User: How can a nanobody grip a surface where greasy side chains lie among charged ones, and where any polar group it buries needs a partner to replace water? My target is an NlpC/P60 domain-containing protein from Chromobacteriaceae.

Target sequence: MHATSEQINHMLALADAAGLHEACGVVLDSGRVYPCRNRSLLPAEYFELDPVDYAAAEQLGRVAGIWHSHPHGSAEPSWVDRAMCERTRLPWHIVSPGGGDYRYLEPSGWQAPLLGRPYCYGVFDCWELVRDWYRQERGMVLSRPPAAGEAGWSERGCNVIHDAATAMGFARHDGEPQAGDLAVFQMQSAVPNHLAVWLGDGRILHHLRDRPSETHVYGGYWARCMTGFWRYQG

Starting nanobody: EVQLVESGGGLVQPGRSLTLSCAASGFTISDYAMGWYRQAPGKQRELVAAIADSGTVYADSVKGRFTISRDNAKNSIYLQMNSLRPEDTALYYCARFVLSSRLFYFVWGQGTQVTVSS

Predicted starting complex, target first:
């Protein structure tokens, strides 16, 4: 349900008080706008609802929505905002104090296009791209592995890729690749640290850190980093 | 691999105490919010207590009886449960959770059963 003018003004006042940081919180089923401390380590760019504040809000009523501010620019939802609205299965309210702007999102079944995704670990990364490809192209919902820990797991020597692929039902394939196989790469790392969907036409679909999701023609550098193909078994 | 392993559950009489433990591996617990949840048969899983650097919170039904704590050196959290009641009977889960613009998920342990019955 869209916020009332009073609720929007309350969110804007909280956003103003937060300065250059994102303000955030919940909206309770009573209509109460409840602020949560933003515990993100990068609060100018991201928010993380303080879990103690969130739990305190839950004691007052049912959480009926998430709200946060865009300290700069408009309240226009990013693709990350849209994807996270879908994951929370709650309406999202976005305000921007600079423009006095308000936007409302509801979960709708939206999925970002496979190409042009901004990189955002946990929301849009090589792993999530594979999962979304399988949902879109094969009608399959691959399990999301337990949180692999923080970004940088490959620099710490953790072989998350093989464990996750196995958990999702993939196994090493030694023959010719086909559409849907995972191409697993090891790029300046002690362990495999990247994966892509083999498209079947000599291209890979993947999402490198700090780049938009894209396709590349397989060969050259990618062939030198290749460790193997993995195929869904069932 | 990220794992949460609960222990300390069992059958106890009303009015008695138990201490639950949750050993974490694959991550540093001080970097995350951690909590205890419980699920009674036929009911939804509910928060019991949570702990983060910002403080602690307790469900109203357990305030004054339960205490959450953490030991960063042992990478573990605990739930001290005093004055147990039959309605505290449930499967108790340790959780790590994140509620952010980029990540909204829970990692769960296998659970440990607490049964309060005479």
């Amino acid at each position: 349900m869209h916020a009332t003018s009073e609720q929007i003004n309350h969110m804007l006042a909280l956003a103003d008080a937060a300065g250059l940081h994102e303000a955030c919180g919940v909206v309770l089923d009573s209509g109460r706008v409840y602020p949560c401390r933003n515990r993100s380590l990068l609060p100018a760019e991201y928010f993380e609802l303080d879990p103690v504040d969130y739990a305190a809000a839950e004691q007052l009523g049912r959480v009926a929505g998430i709200w946060h501010s865009h300290p700069h620019g408009s309240a226009e939802p990013s693709w990350v905002d849209r994807a996270m609205c879908e994951r929370t299965r709650l309406p999202w309210h976005i305000v921007s104090p600079g423009g006095g702007d308000y936007r409302y999102l509801e979960p709708s079944g939206w999925q970002a296009p496979l190409l042009g995704r901004p990189y955002c670990y946990g929301v849009f990364d090589c792993w999530e791209l594979v999962r979304d490809w399988y949902r879109q192209e094969r009608g399959m919902v691959l399990s999301r592995p337990p949180a692999a820990g923080e970004a940088g797991w490959s620099e710490r020597g953790c072989n998350v890729i093989h464990d996750a692929a196995t958990a999702m039902g993939f196994a090493r394939h030694d023959g010719e690749p086909q559409a849907g196989d995972l191409a697993v790469f090891q790029m300046q790392s002690a362990v495999p640290n990247h994966l892509a969907v083999w498209l079947g036409d000599g291209r890979i679909l993947h999402h490198l850190r700090d780049r938009p999701s894209e396709t590349h023609v397989y060969g050259g550098y990618w062939a030198r980093c290749m460790t193997g193909f993995w195929r869904y078994q069932g | 691999e990220v794992q949460l392993v609960e222990s300390g559950g069992g059958l106890v009489q009303p009015g008695r105490s138990l201490t639950l433990s949750c050993a974490a591996s694959g991550f540093t617990i001080s970097d995350y919010a951690m909590g205890w949840y419980r699920q009674a048969p036929g009911k939804q899983r509910e928060l019991v207590a949570a702990i983060a650097d910002s403080g602690t919170v307790y469900a109203d039904s357990v305030k004054g009886r339960f205490t959450i704590s953490r030991d960063n050196a042992k990478n573990s959290i605990y739930l001290q449960m005093n004055s147990l009641r039959p309605e505290d009977t449930a499967l108790y889960y340790c959780a790590r959770f994140v509620l952010s613009s980029r990540l909204f998920y829970f990692v769960w342990g296998q659970g440990t059963q607490v049964t309060v019955s005479s």

Expert: It has to match both shape and chemistry. All structures and binding outcomes here are computed, not measured. Numbering runs sequentially along each chain, without an antibody scheme.

In the starting design, our first baseline, the binder's CDR3 loop lies against a target loop, with Leu99 and Ser101 forming backbone hydrogen bonds to target Leu49 and Phe47.

User: What happens with Thr56Pro in CDR2 plus Arg102Lys in CDR3?

Expert: Predicted affinity falls. In the baseline, Thr56 grazes target Val52 and Arg102 rests against target Tyr46 and Cys120, but the variant cannot be placed reliably. Proline may distort CDR2, or lysine may fit less well; the pair doesn't separate these possibilities.

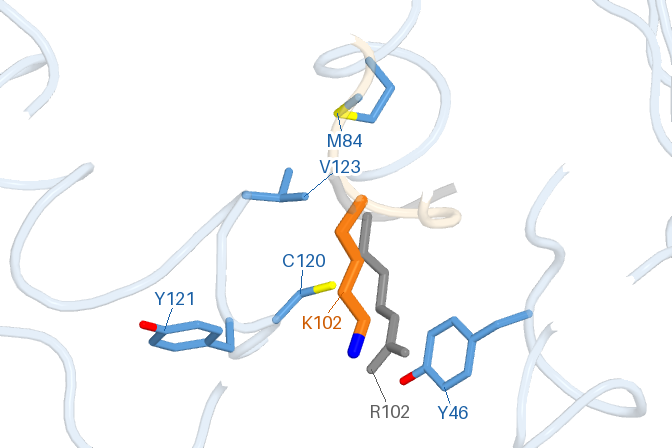
Arg102Lys, with the old side chain gray, the new one orange, and target residues including Tyr46 and Cys120 blue. In every panel, a dashed line is a polar contact in that particular model; the discussion ignores those that don't recur across predictions.

User: And Phe104Thr in CDR3?

Expert: It is predicted to be harmful. The phenylalanine lies against target Thr88, and with threonine no convincing binding arrangement emerges. A small polar side chain probably cannot replace the ring's nonpolar surface.

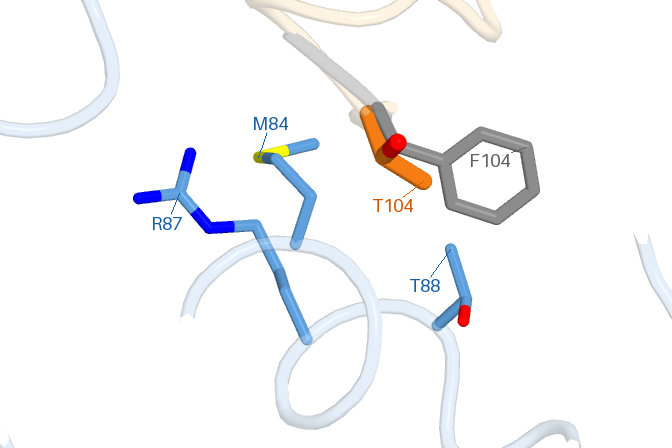
Phe104Thr beside target Met84, Arg87 and Thr88.

User: What about Tyr58Asp in CDR2 with Leu103Val in CDR3?

Expert: Together they are predicted to be harmless, with no gain, so the baseline stays. Before and after, position 58 only brushes target Gln59, and position 103 target Met84. Such marginal contacts probably contribute little.

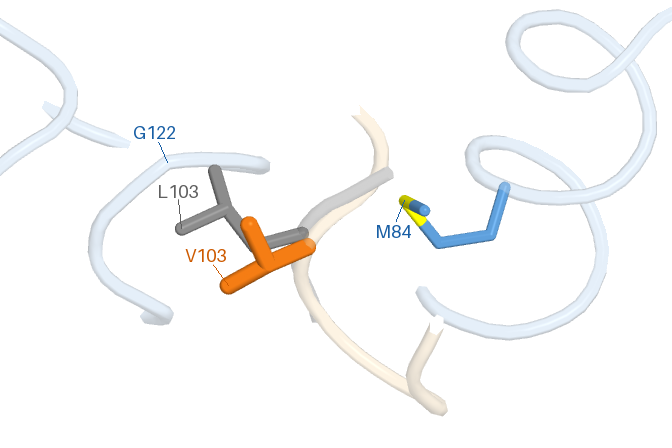
Leu103Val with target Met84 and Gly122.

User: How does Phe104Tyr fare?

Expert: Predicted affinity is about level, and the mutation isn't kept. Tyrosine retains the contact with target Thr88 and adds Arg87. Elsewhere, binder Ser101 gains contact with target Tyr46, while binder Tyr32 loses its hydrogen bond to target Glu150. Keeping an aromatic ring seems to preserve the fit.

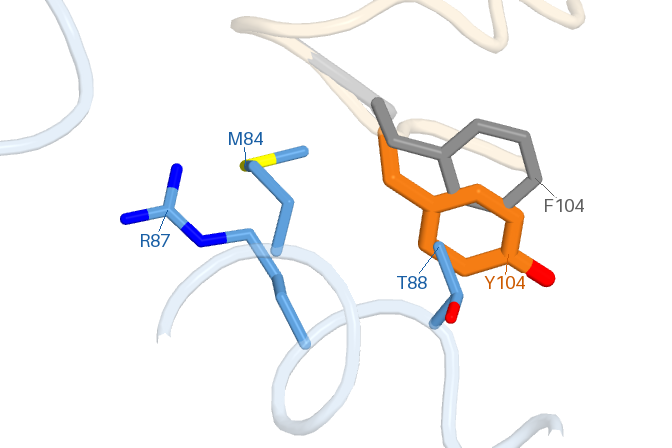
Phe104Tyr near target Met84, Arg87 and Thr88.

User: What does Thr56Met do?

Expert: It is predicted to be neutral, so threonine stays. Either residue merely skims target Val52, suggesting that the longer side chain finds nothing more to grip.

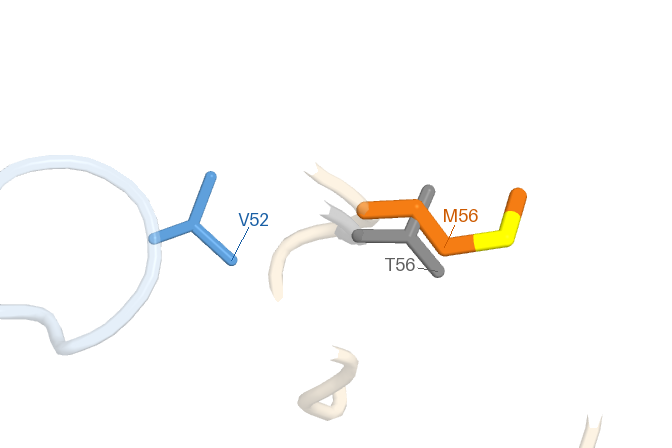
Thr56Met next to target Val52.

User: And Asp31Asn in CDR1?

Expert: Predicted affinity hardly moves, leaving the baseline as it is. Both residues make only glancing contact with target Arg39, so any attraction to the aspartate's negative charge appears unimportant.

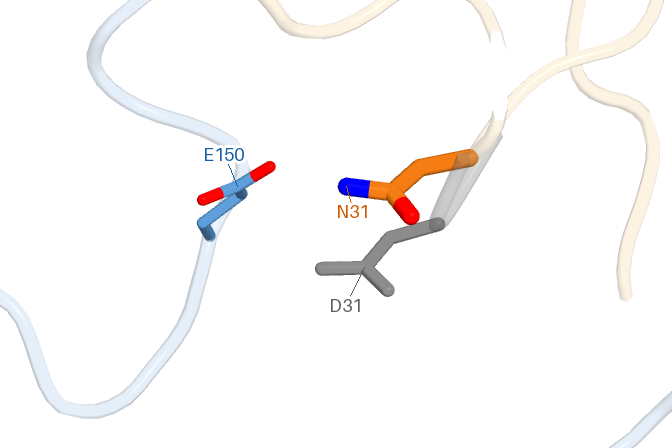
Asp31Asn shown with target Glu150.

User: What about Phe104Trp?

Expert: Predicted affinity rises, and this becomes the baseline. Where phenylalanine leans on target Thr88, tryptophan also reaches Leu49, Tyr54 and Ile66. Its larger double ring plausibly fills a hydrophobic recess that phenylalanine and tyrosine only partly occupy and threonine would leave open. Binder Arg102 also picks up target Val123. The gain comes despite losing the hydrogen bond from binder Tyr32 to target Glu150.

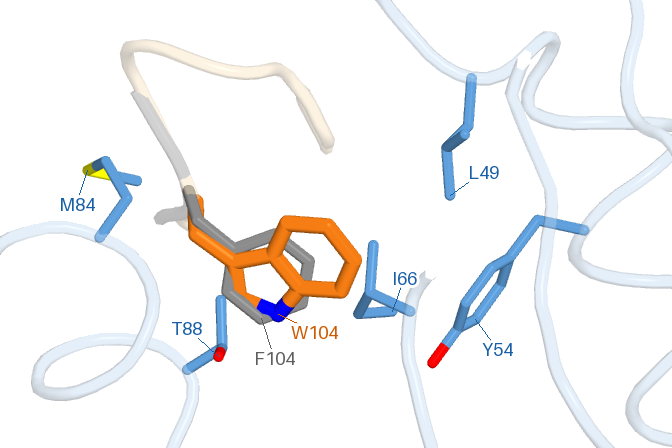
Phe104Trp among target Leu49, Tyr54, Ile66, Met84 and Thr88.

User: How does Ser54Lys in CDR2 compare?

Expert: This mutation is predicted to be harmful and is set aside. Serine hydrogen-bonds to target Asp50. Lysine might seem a natural partner for that acid, but it loses the bond and brings its positive charge near target Arg37, which likely repels it. Binder Val57 also loses contact with target Ala56.

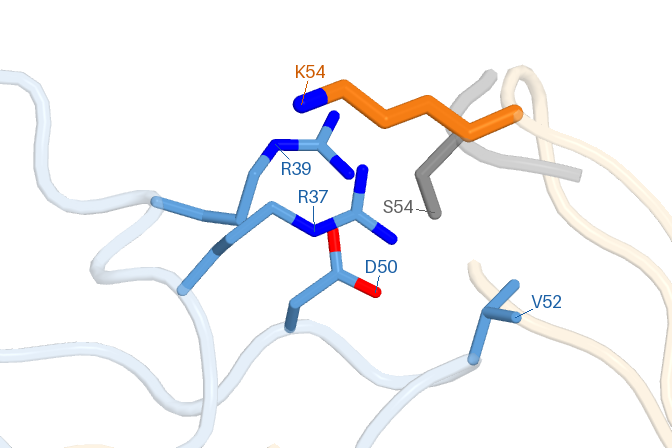
Ser54Lys with target Arg37, Arg39, Asp50 and Val52.

User: What happens with Val98Pro in CDR3?

Expert: Predicted affinity falls sharply. Valine has no consistent target contact, so lost side-chain packing doesn't explain why the variant has no dependable placement. Proline restricts the backbone and removes its amide hydrogen, which may disturb the pairing of neighbouring Leu99 with the target.

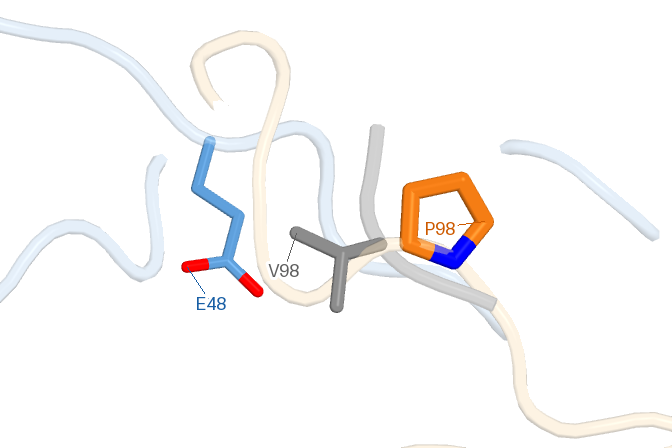
Val98Pro near target Glu48, with the variant superimposed on the baseline's pose.

User: And Ser100Ile, in the same loop?

Expert: It is predicted to be very harmful. Serine sits against target Glu48, between the two binder residues that pair with the target's backbone. With isoleucine, the binding arrangement becomes uncertain. A bulky, branched, nonpolar side chain probably suits this close polar approach poorly.

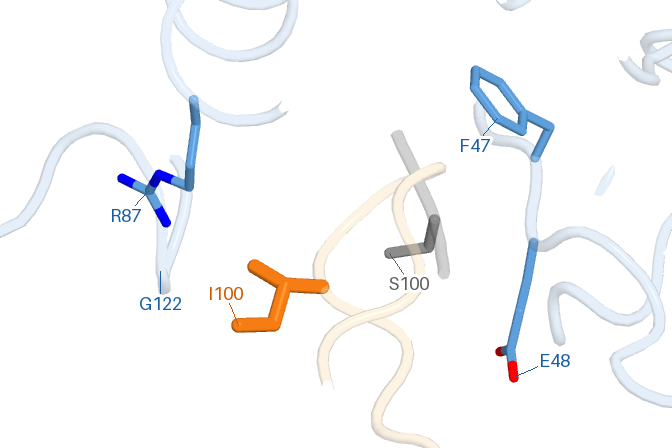
Ser100Ile overlaid on the baseline's pose, with target Phe47, Glu48, Arg87 and Gly122.

User: What does Tyr105Asp in CDR3 do?

Expert: It is predicted to be helpful and joins Trp104 in the baseline. Tyrosine makes no lasting target contact, and aspartate only grazes target Ala147, so the contacts don't explain the gain. An effect on loop shape or overall charge is possible.

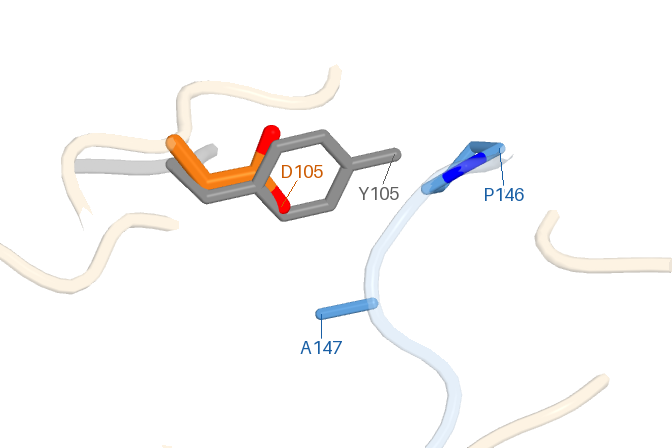
Tyr105Asp beside target Pro146 and Ala147.

User: How about Leu99Asp?

Expert: Predicted affinity drops, so leucine stays. It pairs with the backbone of target Leu49 and nestles against both Leu49 and Tyr54. Aspartate instead sits near target Glu48, likely trading hydrophobic packing for charge repulsion.

The binder shifts, gaining contacts from Ser54, Phe97 and Ser101 to target Arg37, Ala55 and Arg87, respectively. It loses those from Val57, Asp60 and Ser100 to target Ala55, Gln59 and Glu48.

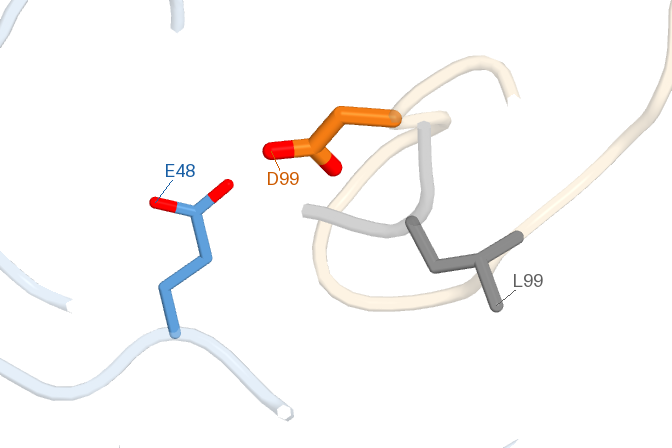
Leu99Asp near target Glu48, with the old binder superimposed on the new pose.

User: What about Val98Lys together with Arg102Thr?

Expert: Predicted affinity rises, and both enter the baseline. Valine by now just brushes target Glu48, whereas lysine settles against it, possibly helped by their opposite charges. Threonine keeps arginine's contacts with target Tyr46, Cys120 and Val123, suggesting that this patch needs no positive charge. Binder Val107 also gains contact with target Pro146. Neither mutation appears alone, so the credit belongs to the pair.

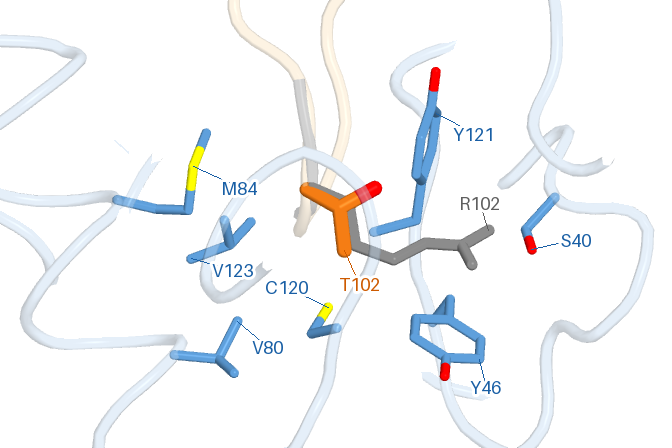
Arg102Thr amid target residues including Tyr46, Cys120 and Val123.

User: And Tyr32Leu in CDR1 with Val107Trp in CDR3?

Expert: The combination is predicted to be harmful. Tyr32 lightly touches target Ala147 and Val107 rests on target Pro146, while neither replacement holds a steady contact. Binder Arg96 also loses its hydrogen bond to the backbone of target Ala147. Tryptophan may be too bulky here, though either mutation could be responsible.

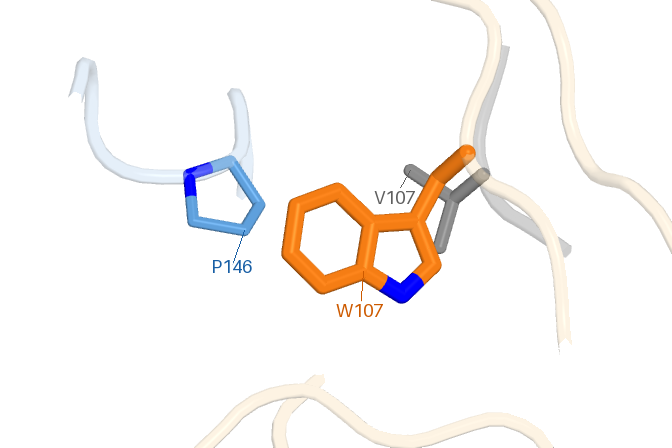
Val107Trp beside target Pro146.

User: Which design comes out best overall?

Expert: The one carrying Val98Lys, Arg102Thr, Phe104Trp and Tyr105Asp. Its predicted binding is far better than the starting design's, and its interface is modelled with confidence.

Its sequence: EVQLVESGGGLVQPGRSLTLSCAASGFTISDYAMGWYRQAPGKQRELVAAIADSGTVYADSVKGRFTISRDNAKNSIYLQMNSLRPEDTALYYCARFKLSSTLWDFVWGQGTQVTVSS

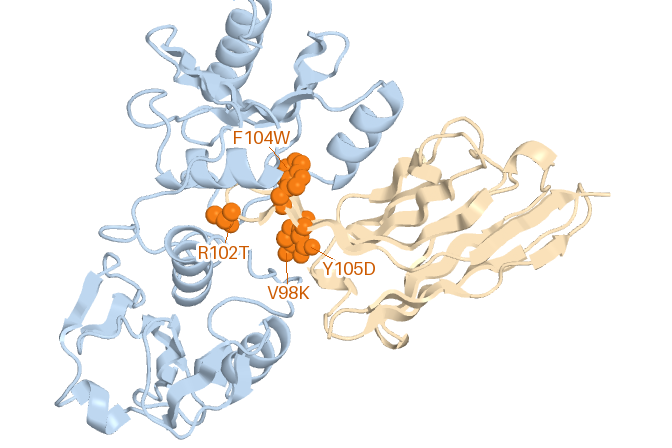
The whole final complex, with the target pale blue, the binder pale orange, and side chains that differ from the start as orange spheres.

User: So what does this target want from a binder?

Expert: The predictions favor a CDR3 whose positions 99 and 101 pair with the backbone of target Leu49 and Phe47, with hydrophobic leucine at 99 and small serine at 100. At binder position 104 they favor a large aromatic, preferably tryptophan, against target Leu49, Ile66 and Thr88. Lys98 and Thr102 are favored as a pair, and Asp105 for unclear reasons.

Around that core, binder Ser54 hydrogen-bonds to target Asp50, and framework Tyr37 to target Glu58. Binder Ala33, Ala52 and Phe97 cover target Pro51, while binder Val107 and Arg96 hold target Pro146 and Ala147. Binder positions 31, 56, 58 and 103 tolerate at least some change.

The predictions argue against proline at 98, an acid at 99, branched bulk at 100, a small polar residue at 104, and lysine at 54, where a positive charge meets target Arg37.